# Shaping a minibinder against prostamide/prostaglandin F synthase

The target is prostamide/prostaglandin F synthase from Bryopsida, or possibly one domain of it: MSTEKGSRAVADALKDIEVEKIRGPGDSQNVKLSSFWEDQPVVLHVLRRFGCQLCRGQSVEMAKMLSQLEANNVRVVGIGLEKFGLEEFEENNYWKSELYIDNEKKIHKALALTKVGWVGTFMMLFANKSVKEAAQKTKDTPGNFQGDGRQLGATFVMAKGGELLLDHRQKDFGDQPTNAEILTALGLDPNQA

The starting binder is an 88-residue miniprotein with three helices: DNSEEFNEYYREMLEHSREMLIQLLRRARAAGDDELVELAERLLRFLEYEIAMFENGEELEDDEEFRREFMEVAAEFAKVAEEFLENN

Predicted structure:
Amino acid sequence: MSTEKGSRAVADALKDIEVEKIRGPGDSQNVKLSSFWEDQPVVLHVLRRFGCQLCRGQSVEMAKMLSQLEANNVRVVGIGLEKFGLEEFEENNYWKSELYIDNEKKIHKALALTKVGWVGTFMMLFANKSVKEAAQKTKDTPGNFQGDGRQLGATFVMAKGGELLLDHRQKDFGDQPTNAEILTALGLDPNQA
Amino acid sequence: DNSEEFNEYYREMLEHSREMLIQLLRRARAAGDDELVELAERLLRFLEYEIAMFENGEELEDDEEFRREFMEVAAEFAKVAEEFLENN
Repeated sequence: MSTEKGSRAVADALKDIEVEKIRGPGDSQNVKLSSFWEDQPVVLHVLRRFGCQLCRGQSVEMAKMLSQLEANNVRVVGIGLEKFGLEEFEENNYWKSELYIDNEKKIHKALALTKVGWVGTFMMLFANKSVKEAAQKTKDTPGNFQGDGRQLGATFVMAKGGELLLDHRQKDFGDQPTNAEILTALGLDPNQA
Repeated sequence: DNSEEFNEYYREMLEHSREMLIQLLRRARAAGDDELVELAERLLRFLEYEIAMFENGEELEDDEEFRREFMEVAAEFAKVAEEFLENN
């Protein structure tokens, strides 16, 4: 899913939001979102809860293009919605770029990002995987619902200055842009994965 | 608004899920799989509850007892349904 390219609406909605730095440049503990696209293009990845296996898999997949993005001066920023599970997430190195926390879900509220119910959460996971995978998921499911497991995320790609190049708001837990889509939005070769 | 687009998608997803469970129930009854019938019926009641809450514009409560009961039923359903589909 994408929104109007070239729009500044997302950047304008987010520009004054501050997030807590976990890993990133500068000395300030709180960072204004507009700083992420002020001097360069940005891939802004708004994460779900840190304990989610699909979210961890998405983070690992995005890491495969980090060298190419860095070589082209593209900033990559991950924003979590809570600190629950952060220590384990960091220890396992799922996300390898800048990381911040939006403890009050200001981004989610500003953009009205989706929150689903517990039953809908299960049906999305069950319907998107074979019955075999659902049985394997049952082994791990009780631990994966800690934290705000009903909140969906988004991935935004913005040009320097905040013009929108890609607006991908999750419709279900497996709904993420491919690395090729992100690279194409940036005008880069999508086949270097 | 992306919220309206998602709400339409989510409602359709919930309704499709309901239809899937009803079809699974019919197959389980025809096969005499009483365990899957019971679990699917319980799961269907949870789903119909969430559909009703969603259609009324009500926020789902973060009720610990509801969450625990649902998660137990869902885990058992996923296991039993996987076995059923592999054998039928």

The site centers on a greasy helical stretch of the target, including Trp118, Val119, Phe122, Met123, Met124 and Phe126. A loop leads into it through Gly117, and a charged patch runs from Arg169 to Asp172. All structures and binding outcomes here come from computer prediction, with nothing measured in the lab.

Each design edits the parent sequence, meaning the best one so far, and is compared with it.

## Across the binder's helices

Does changing Tyr9 to Leu and Leu60 to Val improve binding? No, predicted binding is worse, and the parent sequence stays. The binder's Tyr9, on helix 1, rests against the target's Lys171 and hydrogen bonds to Asp172, while Leu60, in a loop, touches the target's Gly117. Leucine cannot make that hydrogen bond, but the variant has no reliable placement on the target, and the two edits can't be judged separately.

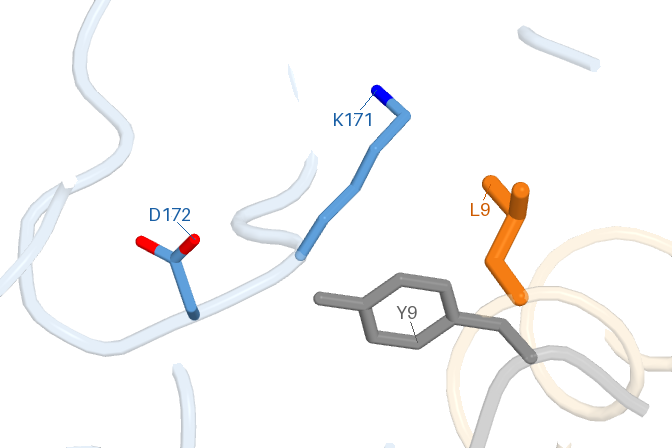
Tyr9 to Leu near Lys171 and Asp172, with the old side chain gray, the new one orange and target residues blue. The close-ups each come from a single predicted structure, whose polar contacts are dashed; the text follows the consensus of the predictions, so the two can differ.

Is a design with Leu43 to Tyr going to bind worse? Yes, it is predicted to, so it is dropped. Leu43, on helix 2, lies against the target's Phe122. With tyrosine, the model finds no convincing arrangement, perhaps because a large ring with a polar tip fits poorly in this oily spot.

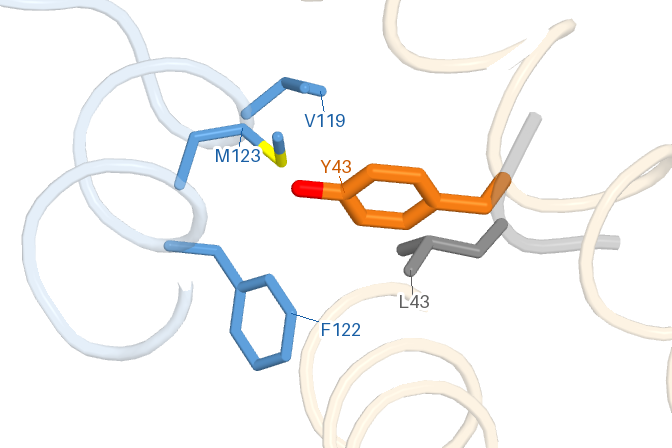
Leu43 to Tyr, with the target's Val119, Phe122 and Met123.

How does a design with Phe77 to Leu and Ala81 to Arg compare? It probably underperforms the parent sequence, which we keep. On helix 3, Phe77 meets the target's Phe122 and Phe126, and Ala81 just grazes Phe126. The variant's position is uncertain. Losing a ring or adding a bulky charge beside these aromatics could each be responsible.

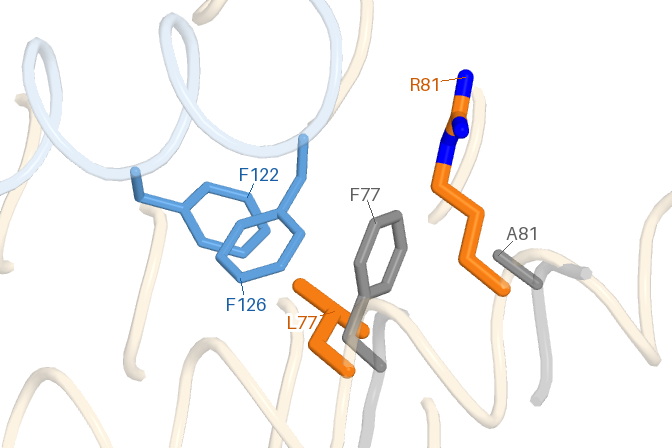
Phe77 to Leu and Ala81 to Arg, with the target's Phe122 and Phe126.

## The binder's N-terminus and the charged patch

Does Asn2 to Trp push affinity up or down? Up, in the prediction, and this becomes the parent sequence. Asn2, in the binder's opening loop, touches only the target's Arg169. Tryptophan's broad ring extends across Gln170 and Lys171 too, and the binder's Glu5 gains a salt bridge with Lys171.

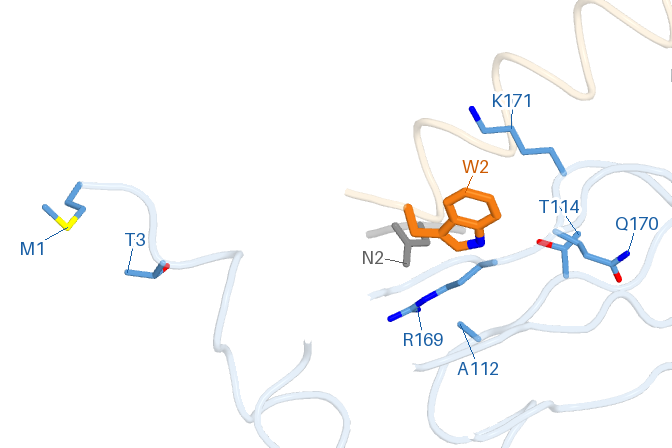
Asn2 to Trp, with target residues including Arg169, Gln170 and Lys171.

Do Tyr9 to Glu and Leu60 to Tyr make a better binder? No, computed binding falls, and neither is kept. Glu9 forms a salt bridge with the target's Lys171 but gives up tyrosine's hydrogen bonds to Asp172 and, in this parent, Asn128. Tyr60 adds contact with the target's Trp118, while the binder's Trp2 slips off Gln170 and Lys171. An acid near Asp172 may be unwelcome, though either edit could cause the decline.

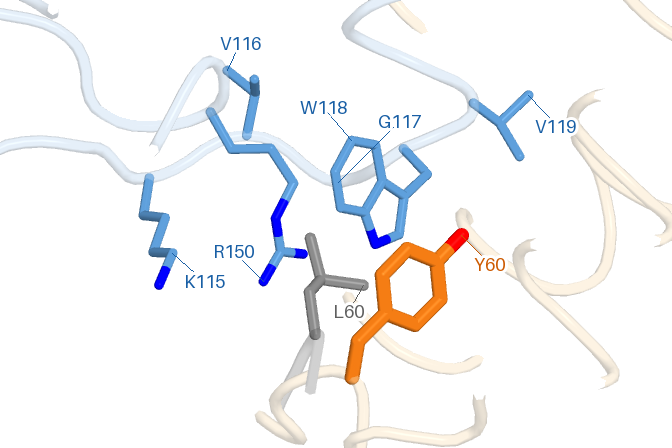
Leu60 to Tyr, with the target's Lys115 through Val119 and Arg150.

Will Trp2 to Pro weaken binding? No, the two are predicted to bind about equally, and Trp2 stays. Proline touches the target's Met1 and Arg169, losing Gln170 and Lys171, and the binder's Glu5 loses its salt bridge. Since this costs so little, those contacts alone probably don't explain tryptophan's advantage over asparagine.

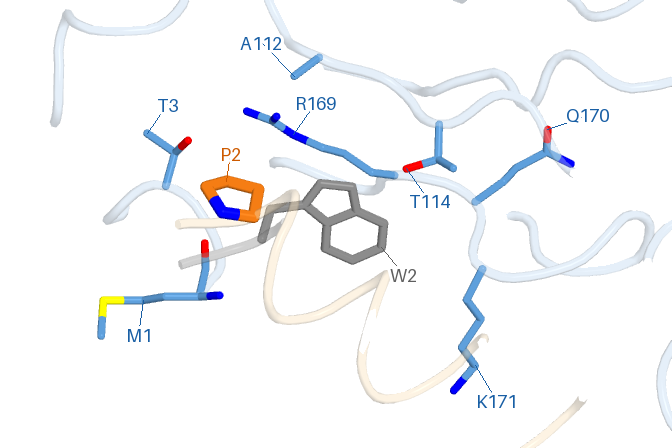
Trp2 to Pro, with target residues including Met1 and Arg169 through Lys171.

## Along helix 1

How does the binder fare with Met13 to Phe and Leu60 to Pro? It probably outperforms the parent sequence, and both edits carry forward. Met13 touches the target's Gly120 and Met124, whereas Phe13 lies against Met123 and Met124, flexible side chains that mold well around a ring. Pro60 keeps the contact with the target's Gly117 and may stiffen its own loop. The gain belongs to the pair, and comes despite the binder's Tyr10 losing its hydrogen bond to Gly117.

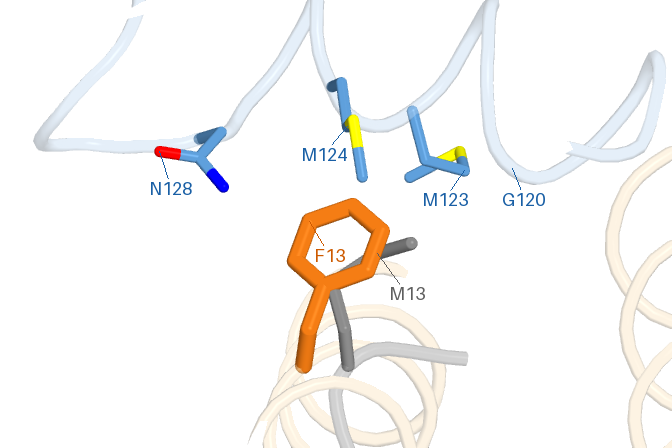
Met13 to Phe, with the target's Gly120, Met123, Met124 and Asn128.

Which way does Ser17 to Phe move affinity? Sharply down, by prediction, so serine stays. Ser17 sits one helical turn beyond Phe13, against the target's Met123. The variant yields no trustworthy complex, which suggests there is too little room here for a ring.

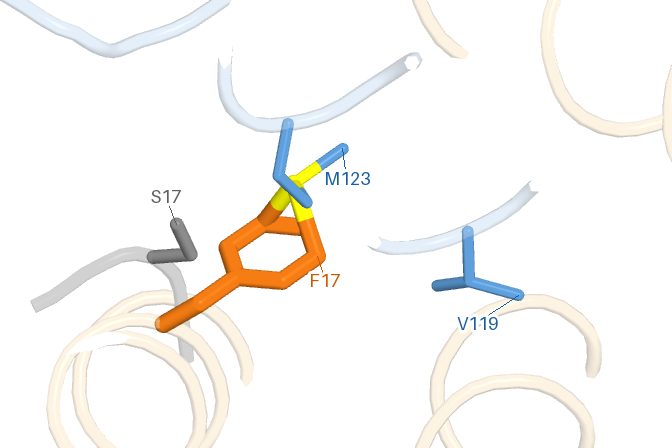
Ser17 to Phe, with the target's Val119 and Met123.

Does Phe6 to Pro help the binder? Yes, modelled binding goes up, giving a new parent sequence. Phe6 touches the target's Thr114, Leu152 and Lys171. Pro6 instead meets Arg169, Gln170 and Lys171, taking over from the binder's Trp2, while the binder's Asn7 gains hydrogen bonds to Thr114 and the backbone of Ala112. Proline is often comfortable at the start of a helix, and its compact ring may let this end settle differently.

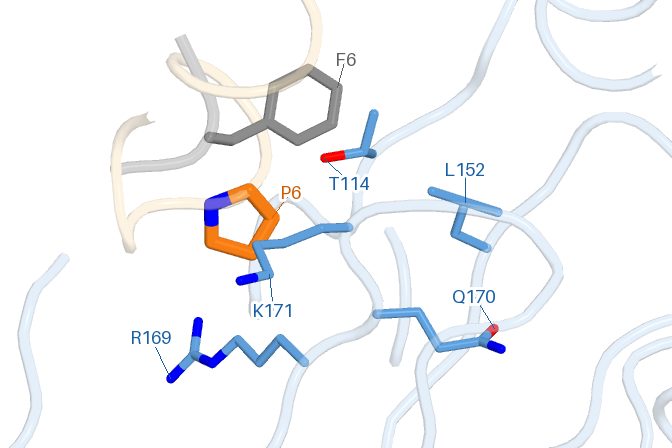
Phe6 to Pro, with the target's Thr114, Leu152 and Arg169 through Lys171.

## Helix 3 and the target's aromatic face

Will Phe70 to His with Glu82 to Arg bind worse? Yes, that is the prediction, and the parent sequence stands. The binder's Phe70 nestles among the target's Trp118, Val119 and Phe122, but His70 keeps only Trp118. Farther along helix 3, Arg82 only brushes the target's Phe126, which Glu82 leans against. Both positions lose contact, so this design can't divide the blame.

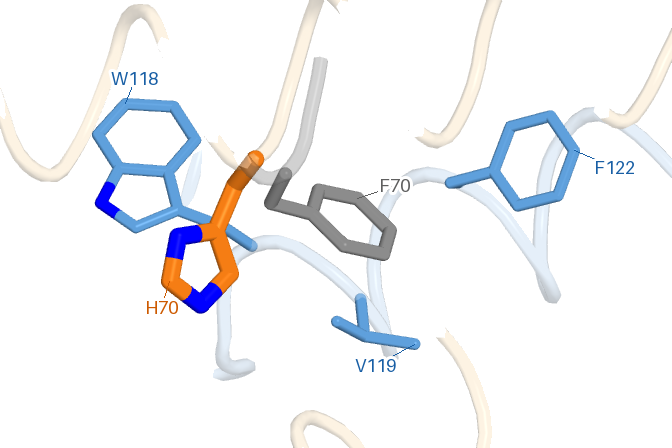
Phe70 to His, made alongside Glu82 to Arg, with the target's Trp118, Val119 and Phe122.

How does Tyr9 to Asp with Phe70 to His measure up? It probably falls far short of the parent sequence and is set aside. The short Asp9 hardly reaches the target's Lys171 and loses the hydrogen bond to Asp172. His70 retains only Val119, and the binder's Pro6 leaves the charged patch, so separate parts of the interface loosen together.

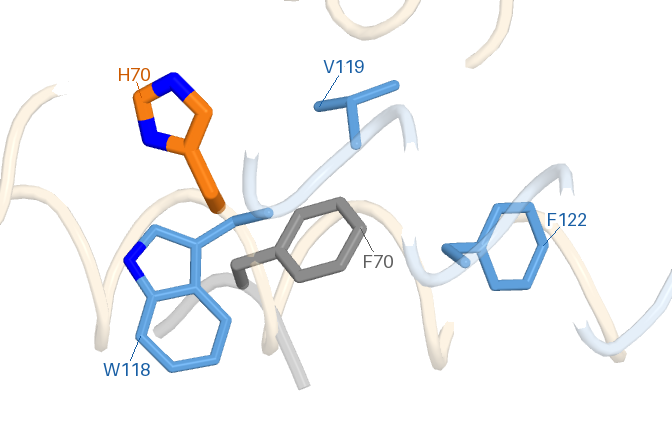
Phe70 to His, made alongside Tyr9 to Asp, with the target's Trp118, Val119 and Phe122.

Does Phe70 to His alone send affinity up or down? Far down, as computed, so Phe70 remains. Histidine touches the target's Trp118 and Val119 but misses Phe122, and the binder's Glu50 loses its hydrogen bond to Gly117. A smaller, polar ring seems a poor filler for this hydrophobic hollow. This edit is enough for a large loss, and the contacts don't explain why the version with Arg82 suffers less.

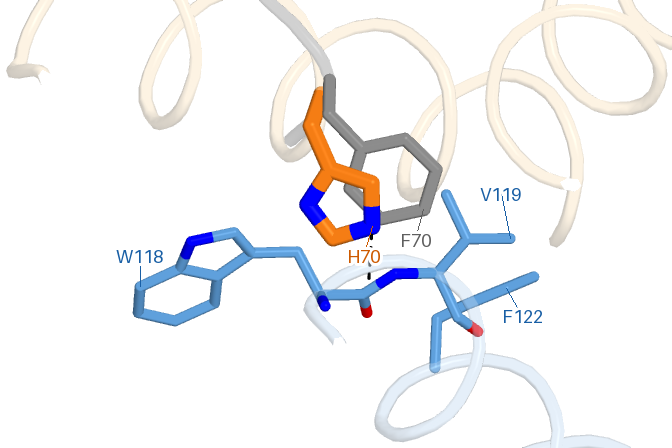
Phe70 to His alone, with the target's Trp118, Val119 and Phe122.

## The ends of the chain

Does Glu4 to Ala strengthen binding? No, it is predicted to weaken it, and the edit is discarded. Glu4, in the opening loop, only skims the target's Lys171, and Ala4 only skims Met1. Yet the binder's Pro6 loses Gln170 and Lys171, and Tyr9 loses its hydrogen bond to Asp172. The negative charge may help hold this end near the lysine.

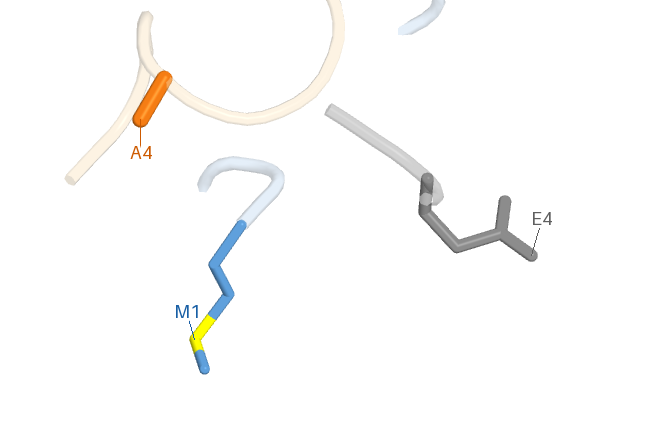
Glu4 to Ala near the target's Met1, with the old binder laid onto the new pose.

Is a design with Asn7 to Asp and Leu85 to Met going to bind worse? No, it is expected to bind better, and it becomes the parent sequence. Asp7 keeps a hydrogen bond to the target's Thr114 but loses asparagine's bond to Ala112. Met85, late in helix 3, lightly touches the target's Phe126, where leucine has no consistent contact. The binder's Tyr9 also settles against Asp172. These modest shifts don't clearly explain the gain or show which edit supplies it.

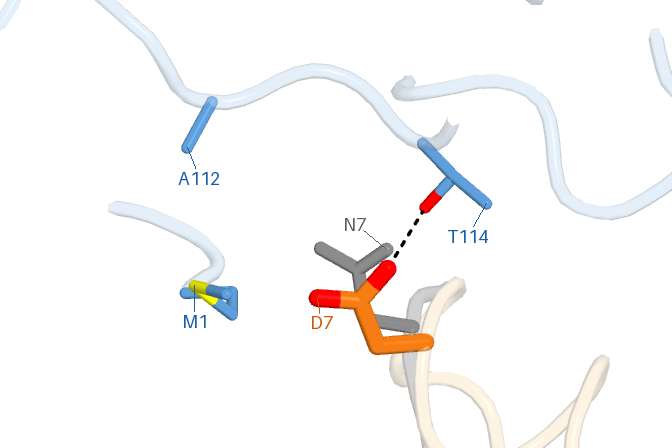
Asn7 to Asp, with the target's Met1, Ala112 and Thr114.

## Helix 2 and the target's backbone

How does Glu50 to Met compare with the parent sequence? It probably does far worse, and is not adopted. The binder's Glu50 hydrogen bonds to the target's backbone at Gly117, Trp118, Val119 and Gly120. The first turn of a helix exposes backbone NH groups, ideal partners for a carboxylate. Methionine has similar length but no such charged tip, and the model cannot place this variant with confidence.

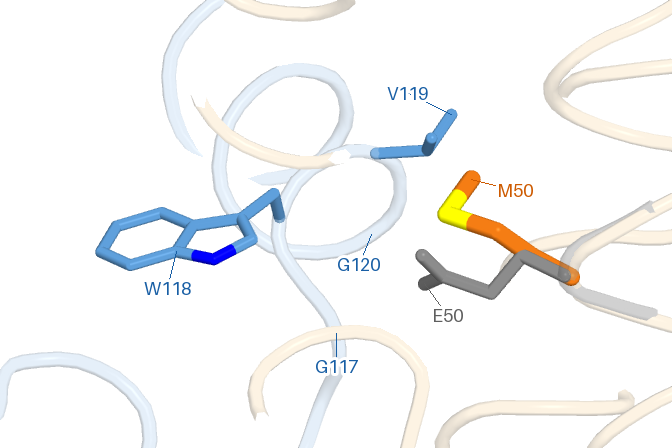
Glu50 to Met beside the target's Gly117 through Gly120, with the variant laid onto the earlier design's pose.

Does Glu50 to Asn raise or lower affinity? It lowers predicted affinity greatly, so glutamate stays. Asn50 still touches the target's Val119, but the backbone hydrogen bonds disappear. Asparagine is polar, though shorter and uncharged. Taken with methionine, this suggests the position needs reach and a carboxylate together.

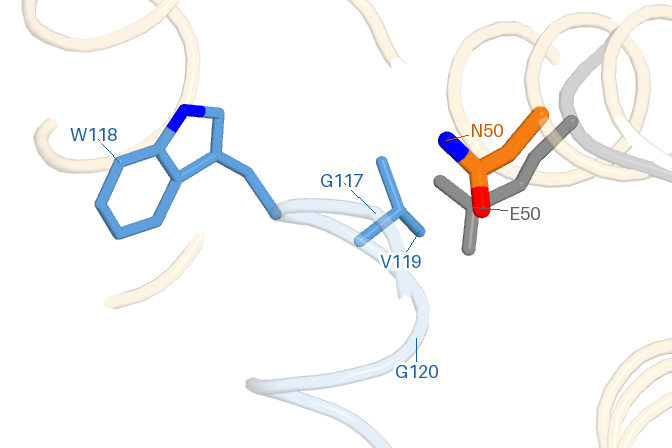
Glu50 to Asn, with the target's Gly117 through Gly120.

## What this target wants

The best design overall carries Trp2, Pro6, Asp7, Phe13, Pro60 and Met85, and is predicted to bind far better than the start, with a confidently modelled interface: DWSEEPDEYYREFLEHSREMLIQLLRRARAAGDDELVELAERLLRFLEYEIAMFENGEEPEDDEEFRREFMEVAAEFAKVAEEFMENN

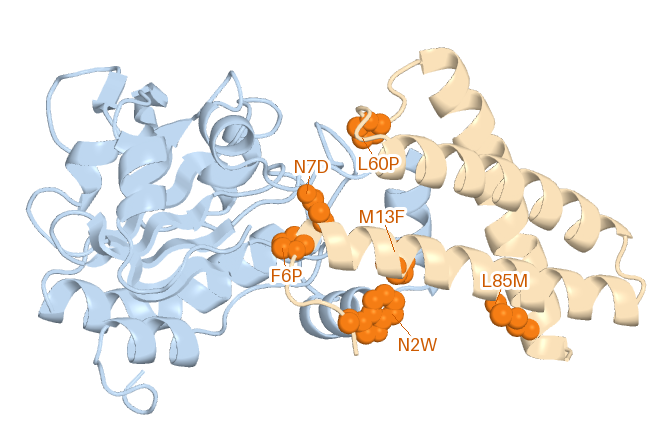
The final complex, with the target pale blue, the binder pale orange and side chains that differ from the start as orange spheres.

The predictions favor a glutamate at binder position 50 to cap the target's helix, surrounded by closely fitted hydrophobic side chains. Phe70 covers the target's Trp118, Val119 and Phe122, Leu43 and Phe77 flank Phe122, and Phe13 meets Met123 and Met124 beside a small Ser17.

At the charged patch, they favor a compact Pro6 and an acidic Glu4, which ends up in a salt bridge with the target's Lys171. The binder's Tyr9 hydrogen bonds to the target's Asn128 and Asp172, and every design replacing it does worse, though always with a second edit. Phe13, Pro60, Asp7 and Met85 are likewise supported only in pairs, while position 2 accepts tryptophan or proline.

The predictions argue against bulky rings at binder positions 17 and 43, a polar ring at 70, and giving up the carboxylate at 4 or, especially, at 50.